# Nanobody mutations at the interface with a DUF433 protein

The target is the DUF433 domain-containing protein from Xenococcus sp. PCC 7305.

Target sequence: MFSTIKLEDYFDFYSANDIRLKGHRVGIENILDYYLEGYTPEEINGNLPSLSLEEIHATITYYLHNRPQIDTYLADLTEDREQRYQEFYVNPPAIVRKLQAEMARRVTKKR

Starting nanobody, numbered sequentially rather than by an antibody scheme: QVQLVESGGGLVQAGGSLRLSCAASGSIENARFAGWYRQAPGKQRELVAAIFFETIIKYADSVKGRFTLSRDNAKNTVYLQMNSLKPEDTAVYYCNVYRGGDYWGQGTQVTVSS

Here is the predicted structure of the unmutated complex.
């Protein structure tokens, strides 16, 4: 008897902006970034050796079937990372500033 | 701009049922995500049930077979039917909709007594 599997069964959907391969900590964007740069599934597997070719092909197929939705998903992830990078770089969280100041104080008082 | 209002939480004995409702102030049609999270004290928030891309329904393993997610687009409402409730289902349940933006409800307490 052939197994019955849906394409979405390859993924864990954690939130609107967090879709990962089931059983991995790899987000679909990590695979799709390679694919959109022109990498073959075999080349992607070489760069992500913990994944199977089946999982890589499933991700590409899922993308091609849902292209408008996934393109927006990828764009939203890129925009969100750029926003958080700028906020962190320009104005680090207060806890980070306090820890950096505390570490500097400890160095000047201790050997 | 969408506002979400949860209702239907409360205190229930183990084995009982509750139906949570999340009424949106605007359309939830074509939402990337519509569903429910929960957070127990001292624990991380976890996905309970959601509809992704209008058609993909996912449930946490801990609730499969007991909880049923549904929606009514005409009423802009998402429902979570919770059957066979257990004390470990005790949490604040949050509605989340992603549709051109990320929208959250205020949360509704569900308490399951043994």
């Amino acid at each position: 008897m052939f197994s019955t599997i849906k394409l979405e069964d390859y993924f864990d959907f954690y939130s609107a902006n967090d879709i990962r391969l089931k059983g991995h900590r790899v987000g679909i964007e990590n695979i799709l970034d390679y694919y959109l740069e022109g990498y073959t599934p075999e080349e992607i597997n070489g760069n992500l050796p913990s994944l199977s070719l089946e999982e890589i092909h499933a991700t590409i197929t899922y993308y091609l079937h849902n292209r408008p939705q996934i393109d927006t998903y990828l764009a939203d992830l890129t925009e969100d990372r750029e926003q958080r990078y700028q906020e962190f770089y320009v104005n680090p969280p207060a806890i980070v500033r306090k820890l950096q100041a505390e570490m500097a104080r400890r160095v000047t008082k201790k050997r | 701009q969408v506002q979400l209002v949860e209702s239907g939480g409360g205190l229930v004995q183990a084995g009982g049922s509750l139906r949570l409702s999340c009424a949106a102030s605007g359309s939830i049609e074509n939402a990337r995500f519509a569903g429910w999270y929960r957070q127990a004290p001292g624990k991380q928030r976890e996905l309970v049930a959601a509809i992704f891309f209008e058609t993909i329904i996912k449930y946490a393993d801990s609730v499969k077979g007991r909880f049923t997610l549904s929606r009514d687009n005409a009423k802009n409402t998402v429902y979570l039917q919770m059957n066979s409730l257990k004390p470990e289902d005790t949490a604040v349940y949050y509605c989340n909709v992603y549709r051109g933006g990320d929208y959250w409800g205020q949360g509704t307490q569900v308490t399951v007594s043994s």

All structures and outcomes here come from computational prediction, and none is measured in the laboratory.

## Positions in CDR2 and CDR3

Trial 1 changes the binder's phenylalanine 52 to tyrosine, in CDR2, and is predicted to be harmful. In the starting design, this ring rests against Phe13 and Ser15 on a strand of the target. With tyrosine, the binder cannot be placed reliably, so its new contacts are unknown. The added hydroxyl may lack room or a hydrogen-bonding partner.

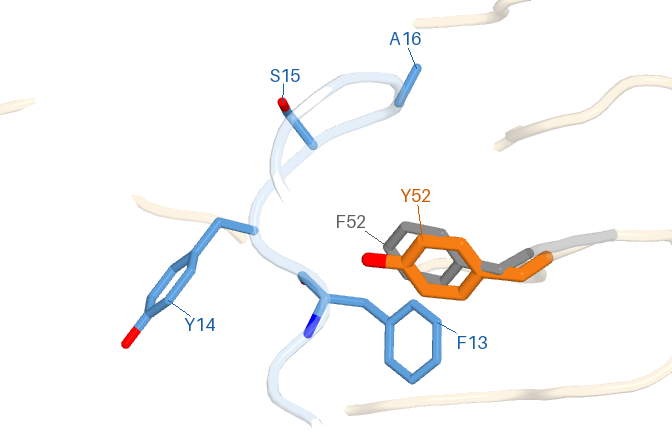
Phenylalanine 52 to tyrosine, overlaid on the earlier pose, with the old side chain in gray, the new one in orange and target Phe13, Tyr14, Ser15 and Ala16 in blue. Dashes in these pictures mark polar contacts in a single prediction; the discussion ignores those that don't recur across predictions.

Trial 2 changes aspartate 102 to glutamate, in CDR3, and computed binding goes up sharply. Neither side chain makes a lasting contact with the target. Elsewhere, binder Phe53 gains packing against target Phe13 and Tyr62, binder Arg32 trades target Ala16 for Gln69, and binder Tyr98 stops packing against target Asn17. The effect appears indirect, and the contacts do not explain how one extra methylene produces it. This variant becomes the current lead.

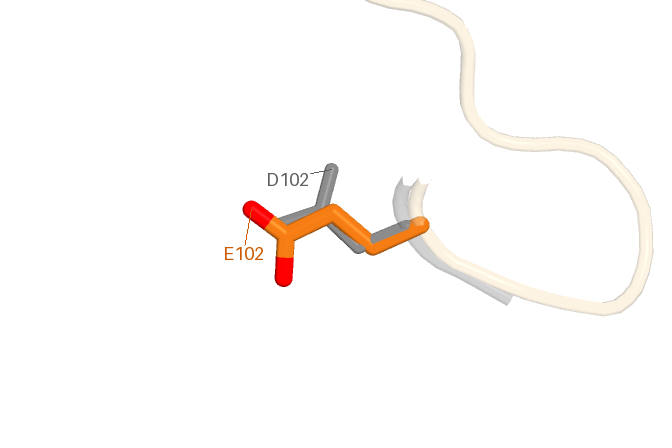
Aspartate 102 to glutamate, with the old binder overlaid on the new pose and no target residue near enough to draw.

Trial 3 changes lysine 58 to isoleucine, in CDR2, giving a much poorer predicted binder. Both residues lie against target Phe13. However, binder Phe53 loses its own contact with that ring, binder Arg32 shifts from target Gln69 back to Ala16, and binder Tyr98 exchanges a hydrogen bond to target Asn17 for simple packing. Target Glu8 and Asp9 are nearby, so a long, positive side chain may suit position 58 better than a branched hydrocarbon.

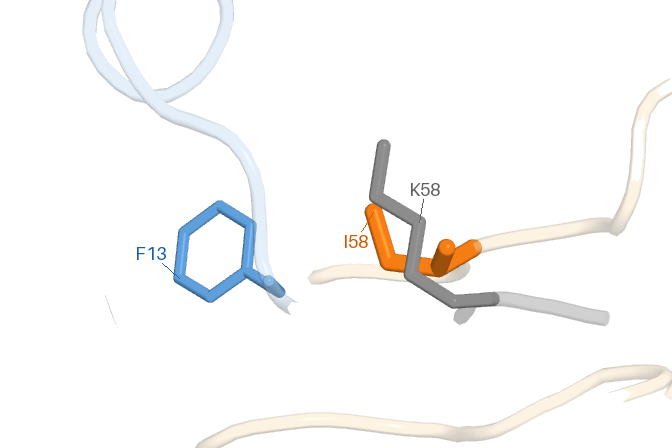
Lysine 58 to isoleucine, beside target Phe13.

Trial 4 combines phenylalanine 52 to tyrosine with lysine 58 to arginine, and computed binding goes down steeply. In the current lead, both positions touch target Phe13, and position 52 also meets target Ser15. The variant yields no dependable model of the complex. Arginine preserves the positive charge, while the tyrosine has already proved unfavorable alone, but this pair does not separate their effects.

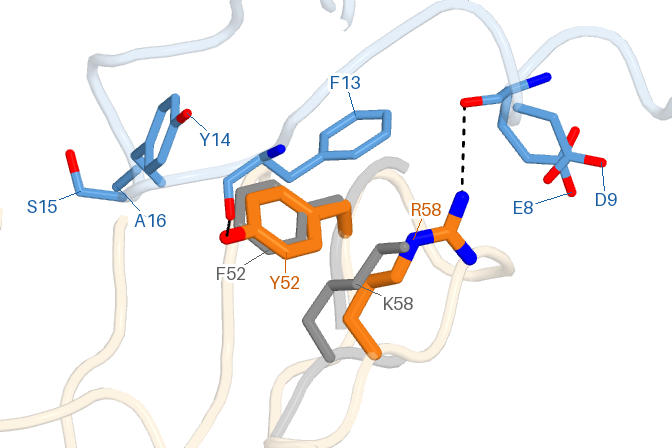
Phenylalanine 52 to tyrosine and lysine 58 to arginine, with target Glu8, Asp9 and Phe13 through Ala16.

Trial 5 applies phenylalanine 52 to tyrosine alone, now alongside Glu102, and is predicted to be very harmful. The packing against target Phe13 and Ser15 again gives way to an uncertain placement. The hydroxyl is therefore enough to cause a loss like that of trial 4, which leaves the effect of arginine at position 58 unresolved.

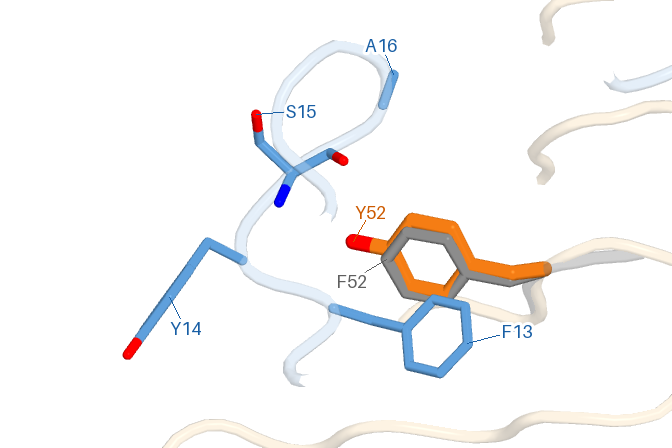
Phenylalanine 52 to tyrosine, superimposed on the earlier pose near target Phe13 through Ala16.

## The loops around target Ala16 and Gln69

Trial 6 pairs phenylalanine 52 to leucine with tyrosine 98 to phenylalanine, and the result is a far poorer predicted binder. In the current lead, Tyr98 of CDR3 sits against Ala16 and hydrogen bonds to Asn17, both in a target loop. Phenylalanine lacks the hydroxyl for side-chain hydrogen bonding, and leucine removes the flat ring beside target Phe13. Either loss could matter, and the predicted complex is too uncertain to distinguish them.

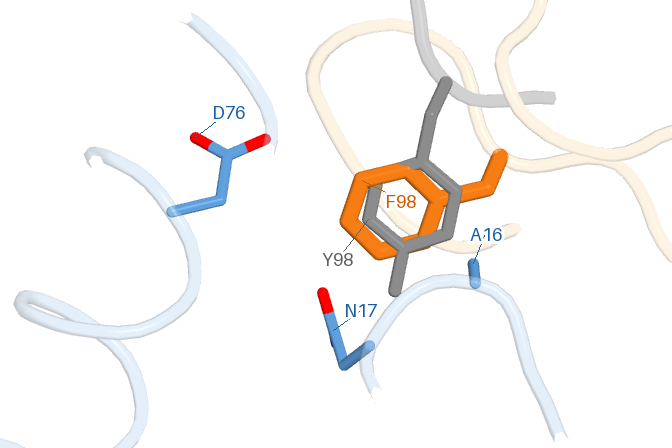
Tyrosine 98 to phenylalanine, with target Ala16, Asn17 and Asp76.

Trial 7 changes phenylalanine 33 to leucine, in CDR1, and computed binding goes down. Leucine still touches target Ser15 and Ala16, and binder Tyr98 gains a hydrogen bond to target Asp76. On the target's helical side, however, binder Arg32 loses Gln69 and binder Phe53 loses Tyr62. The larger ring may help hold the neighboring loops in position.

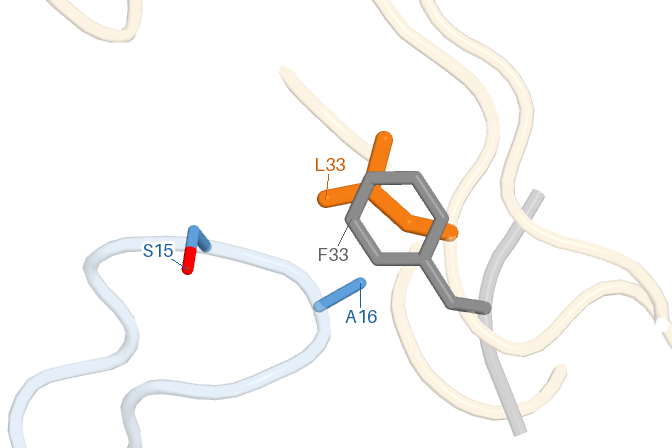
Phenylalanine 33 to leucine, next to target Ser15 and Ala16.

Trial 8, tyrosine 98 to glycine, is predicted to be strongly harmful. Glycine removes the whole side chain that covers target Ala16 and reaches target Asn17, and no reliable binding arrangement emerges. Lost contact is a plausible cause, and glycine may also make CDR3 more flexible.

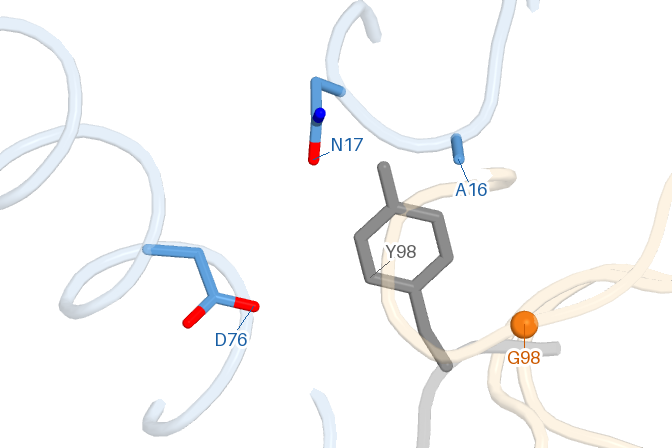
Tyrosine 98 to glycine, near target Ala16, Asn17 and Asp76.

Trial 9, asparagine 30 to glycine in CDR1, is predicted to be harmless, with computed binding about level. Either residue only grazes target Gln69, and the one addition is packing between binder Arg32 and target Asp76. The asparagine side chain seems to contribute little at this edge of the interface. The mutation is not carried forward.

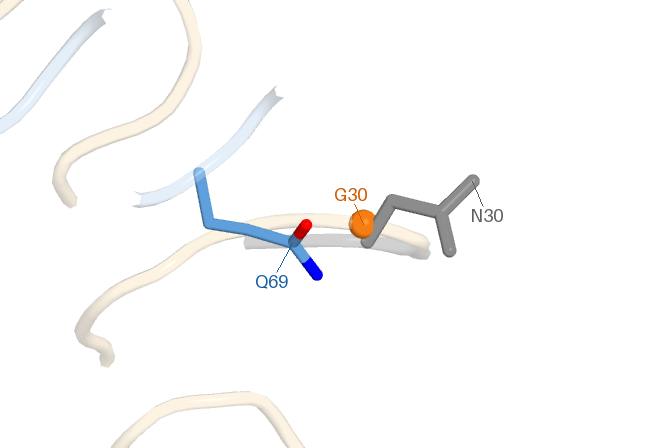
Asparagine 30 to glycine, beside target Gln69.

Trial 10 combines phenylalanine 33 to leucine with phenylalanine 52 to tryptophan, and computed binding falls a long way. Both positions keep their packing partners, and Trp52 adds a hydrogen bond to the backbone of target Ser15. Meanwhile, binder Phe53 loses target Tyr62 and Ile70, and binder Arg32 shifts off target Gln69. The bulky indole may displace its neighbor, although Leu33 is unfavorable by itself and may account for part of the decline.

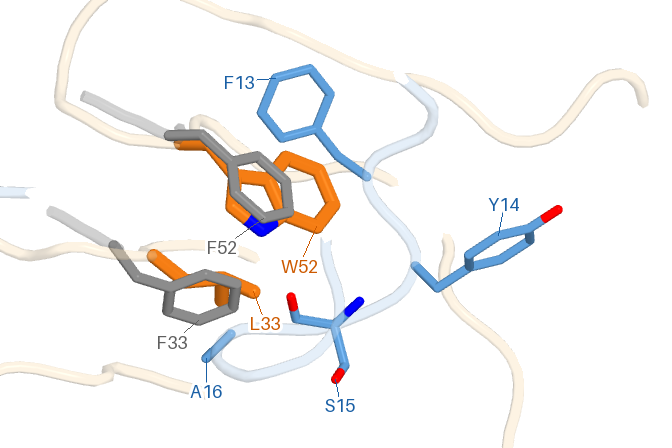
Phenylalanine 52 to tryptophan and phenylalanine 33 to leucine, with target Phe13 through Ala16.

## CDR2 and the target's helices

Trial 11 changes phenylalanine 53 to tyrosine and produces a much poorer predicted binder. In the current lead, Phe53 nestles among target Phe13, Ile19, Tyr62, Gln69 and Ile70, a largely hydrophobic setting. The tyrosine variant has no well-defined position on the target. Burying a hydroxyl without a partner costs its hydrogen bonds to water, which is a plausible penalty here.

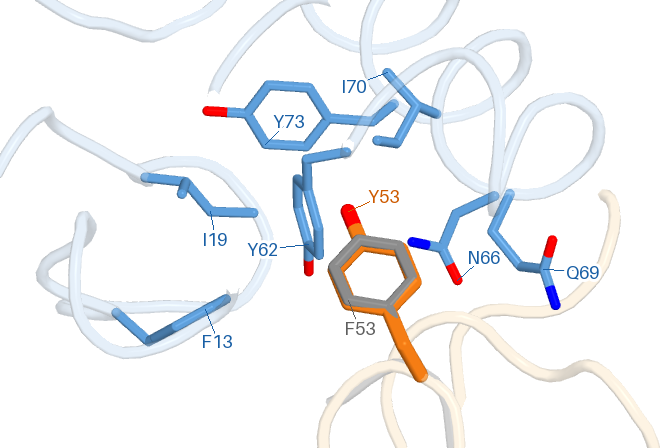
Phenylalanine 53 to tyrosine, among target Phe13, Ile19, Tyr62, Asn66, Gln69, Ile70 and Tyr73.

Trial 12 joins asparagine 30 to histidine with isoleucine 56 to proline, a pair predicted to be very harmful. Binder Ile56 lies against target Glu8, Phe13 and Tyr62, whereas Asn30 is peripheral. The variant's contacts cannot be assigned with confidence. Proline restricts the backbone and removes an amide hydrogen, so it may distort CDR2, though a contribution from histidine cannot be excluded.

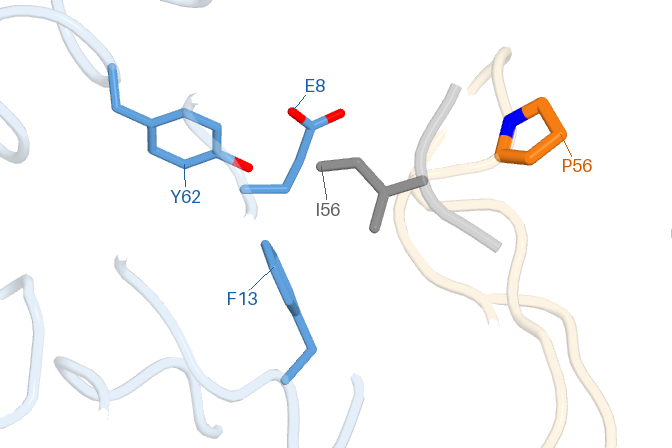
Isoleucine 56 to proline, with target Glu8, Phe13 and Tyr62.

Trial 13 combines isoleucine 56 to threonine with lysine 58 to arginine, giving a far better predicted binder. Thr56 keeps the packing against target Glu8 and Phe13 and now hydrogen bonds to target Tyr62. Arg58 retains target Phe13, lies along target Glu8 while bonding to its backbone, and forms a salt bridge with target Asp9.

Threonine offers a hydroxyl on a branched frame like isoleucine's, and arginine offers several hydrogen-bond donors to an acidic patch. Both seem well matched, but neither is tested alone. Among other shifts, binder Phe52 gains target Ile19 and framework Tyr37 bonds to the backbone of target Ala16, while binder Phe33 and Phe53 lose target Ser15 and Phe13, respectively. Both mutations join Glu102 in the current lead.

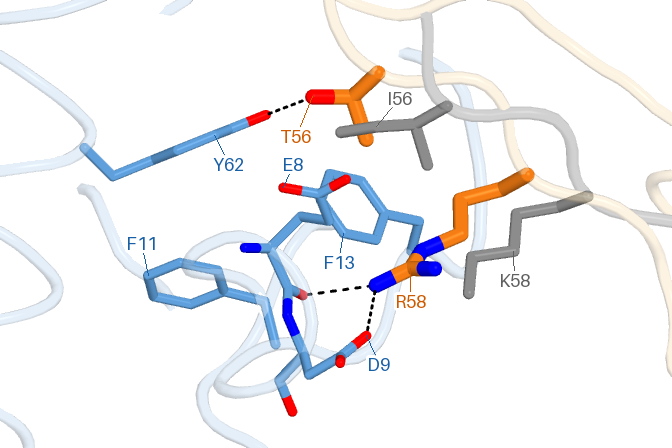
Isoleucine 56 to threonine and lysine 58 to arginine, with target Glu8, Asp9, Phe11, Phe13 and Tyr62.

Trial 14 changes phenylalanine 52 to leucine and phenylalanine 53 to leucine, and computed binding drops sharply. Together, the two rings span the target from Phe13, Ser15 and Ile19 in its strands to Tyr62, Asn66, Gln69, Ile70 and Tyr73 in its helical region. The double leucine variant gives no trustworthy placement. Because leucine is also nonpolar, the result suggests that ring size or shape matters at one or both positions.

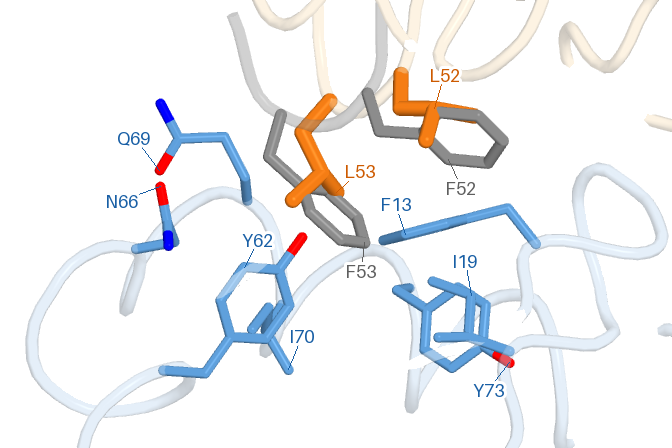
Phenylalanines 52 and 53 to leucine, near target Phe13, Ile19, Tyr62, Asn66, Gln69, Ile70 and Tyr73.

Trial 15 pairs threonine 55 to glutamate with threonine 56 to isoleucine and is predicted to be strongly harmful. Binder Thr55 touches and hydrogen bonds to target Asn66, whereas Glu55 finds no consistent partner. Ile56 still meets target Glu8 and Phe13 but lacks the hydrogen bond to target Tyr62. Binder Phe53 also loses target Asn66, and binder Arg58 loses its salt bridge to target Asp9. The missing polar links probably matter, but the cost cannot be divided between the mutations.

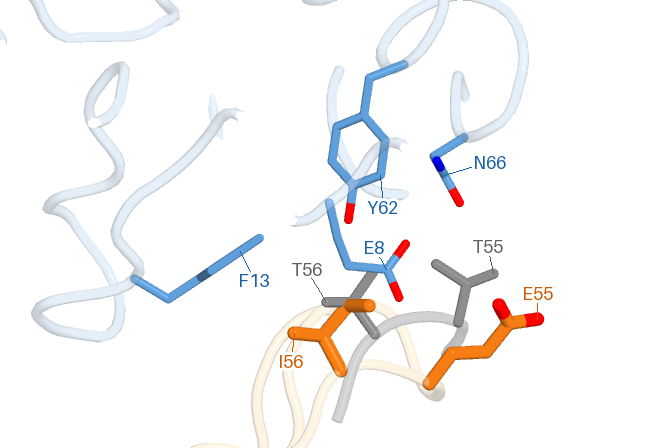
Threonine 56 to isoleucine and threonine 55 to glutamate, with target Glu8, Phe13, Tyr62 and Asn66.

Trial 16 combines threonine 56 to aspartate with tyrosine 98 to lysine, and computed binding goes down substantially. Asp56 keeps the hydrogen bond to target Tyr62, but it loses target Phe13 and puts a negative charge close to target Glu8. Lys98 touches target Ala16 without engaging Asn17, and binder Thr55 loses its hydrogen bond to target Asn66. Charge repulsion and the reduced CDR3 contact may both contribute.

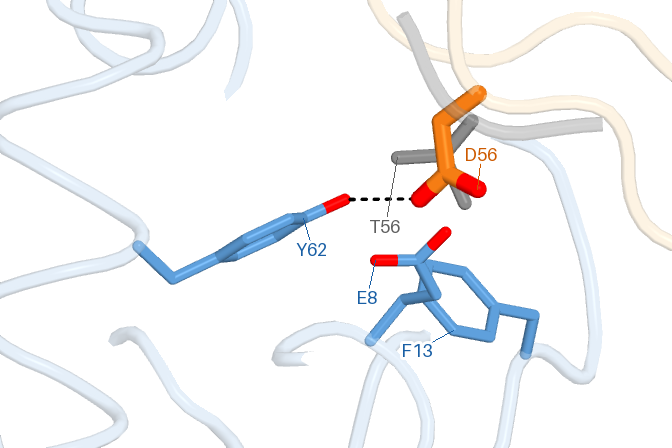
Threonine 56 to aspartate, beside target Glu8, Phe13 and Tyr62.

## The whole interface

The best design is that of trial 13, which carries isoleucine 56 to threonine, lysine 58 to arginine and aspartate 102 to glutamate. It is a far better predicted binder than the starting nanobody, and its interface is modelled with confidence.

Final sequence: QVQLVESGGGLVQAGGSLRLSCAASGSIENARFAGWYRQAPGKQRELVAAIFFETTIRYADSVKGRFTLSRDNAKNTVYLQMNSLKPEDTAVYYCNVYRGGEYWGQGTQVTVSS

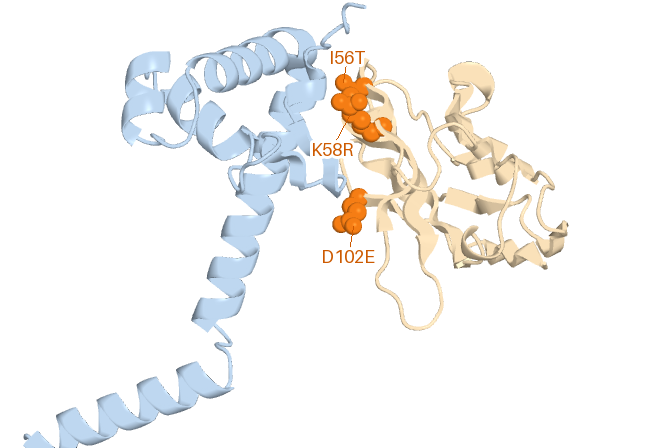
The final complex, with the target in pale blue, the binder in pale orange and the side chains that differ from the start as orange spheres.

The predictions favor an aromatic core in the binder: Phe52 against the target's strands, Phe53 between target Ile19 and the helical residues, and Phe33 over target Ala16. Beside this core, they favor keeping Tyr98 against target Ala16 and Asn17. Binder Arg32 forms a salt bridge with target Asp76 and binder Tyr37 bonds to the target backbone, although neither is varied.

Along CDR2, the favored design has small hydroxyl-bearing side chains, Thr55 and Thr56, facing target Asn66 and Tyr62, and a long, positive Arg58 facing target Glu8 and Asp9. The support for Thr56 and Arg58 is as a pair. Glutamate is favored over aspartate at binder position 102 for reasons the contacts do not reveal, and position 30 tolerates glycine.

The predictions disfavor tyrosine at binder position 52 or 53, leucine at 33, isoleucine at 58 and glycine at 98. On the weaker evidence of paired mutations, they also argue against leucine or tryptophan at 52, leucine at 53, glutamate at 55, proline or aspartate at 56, and phenylalanine or lysine at 98.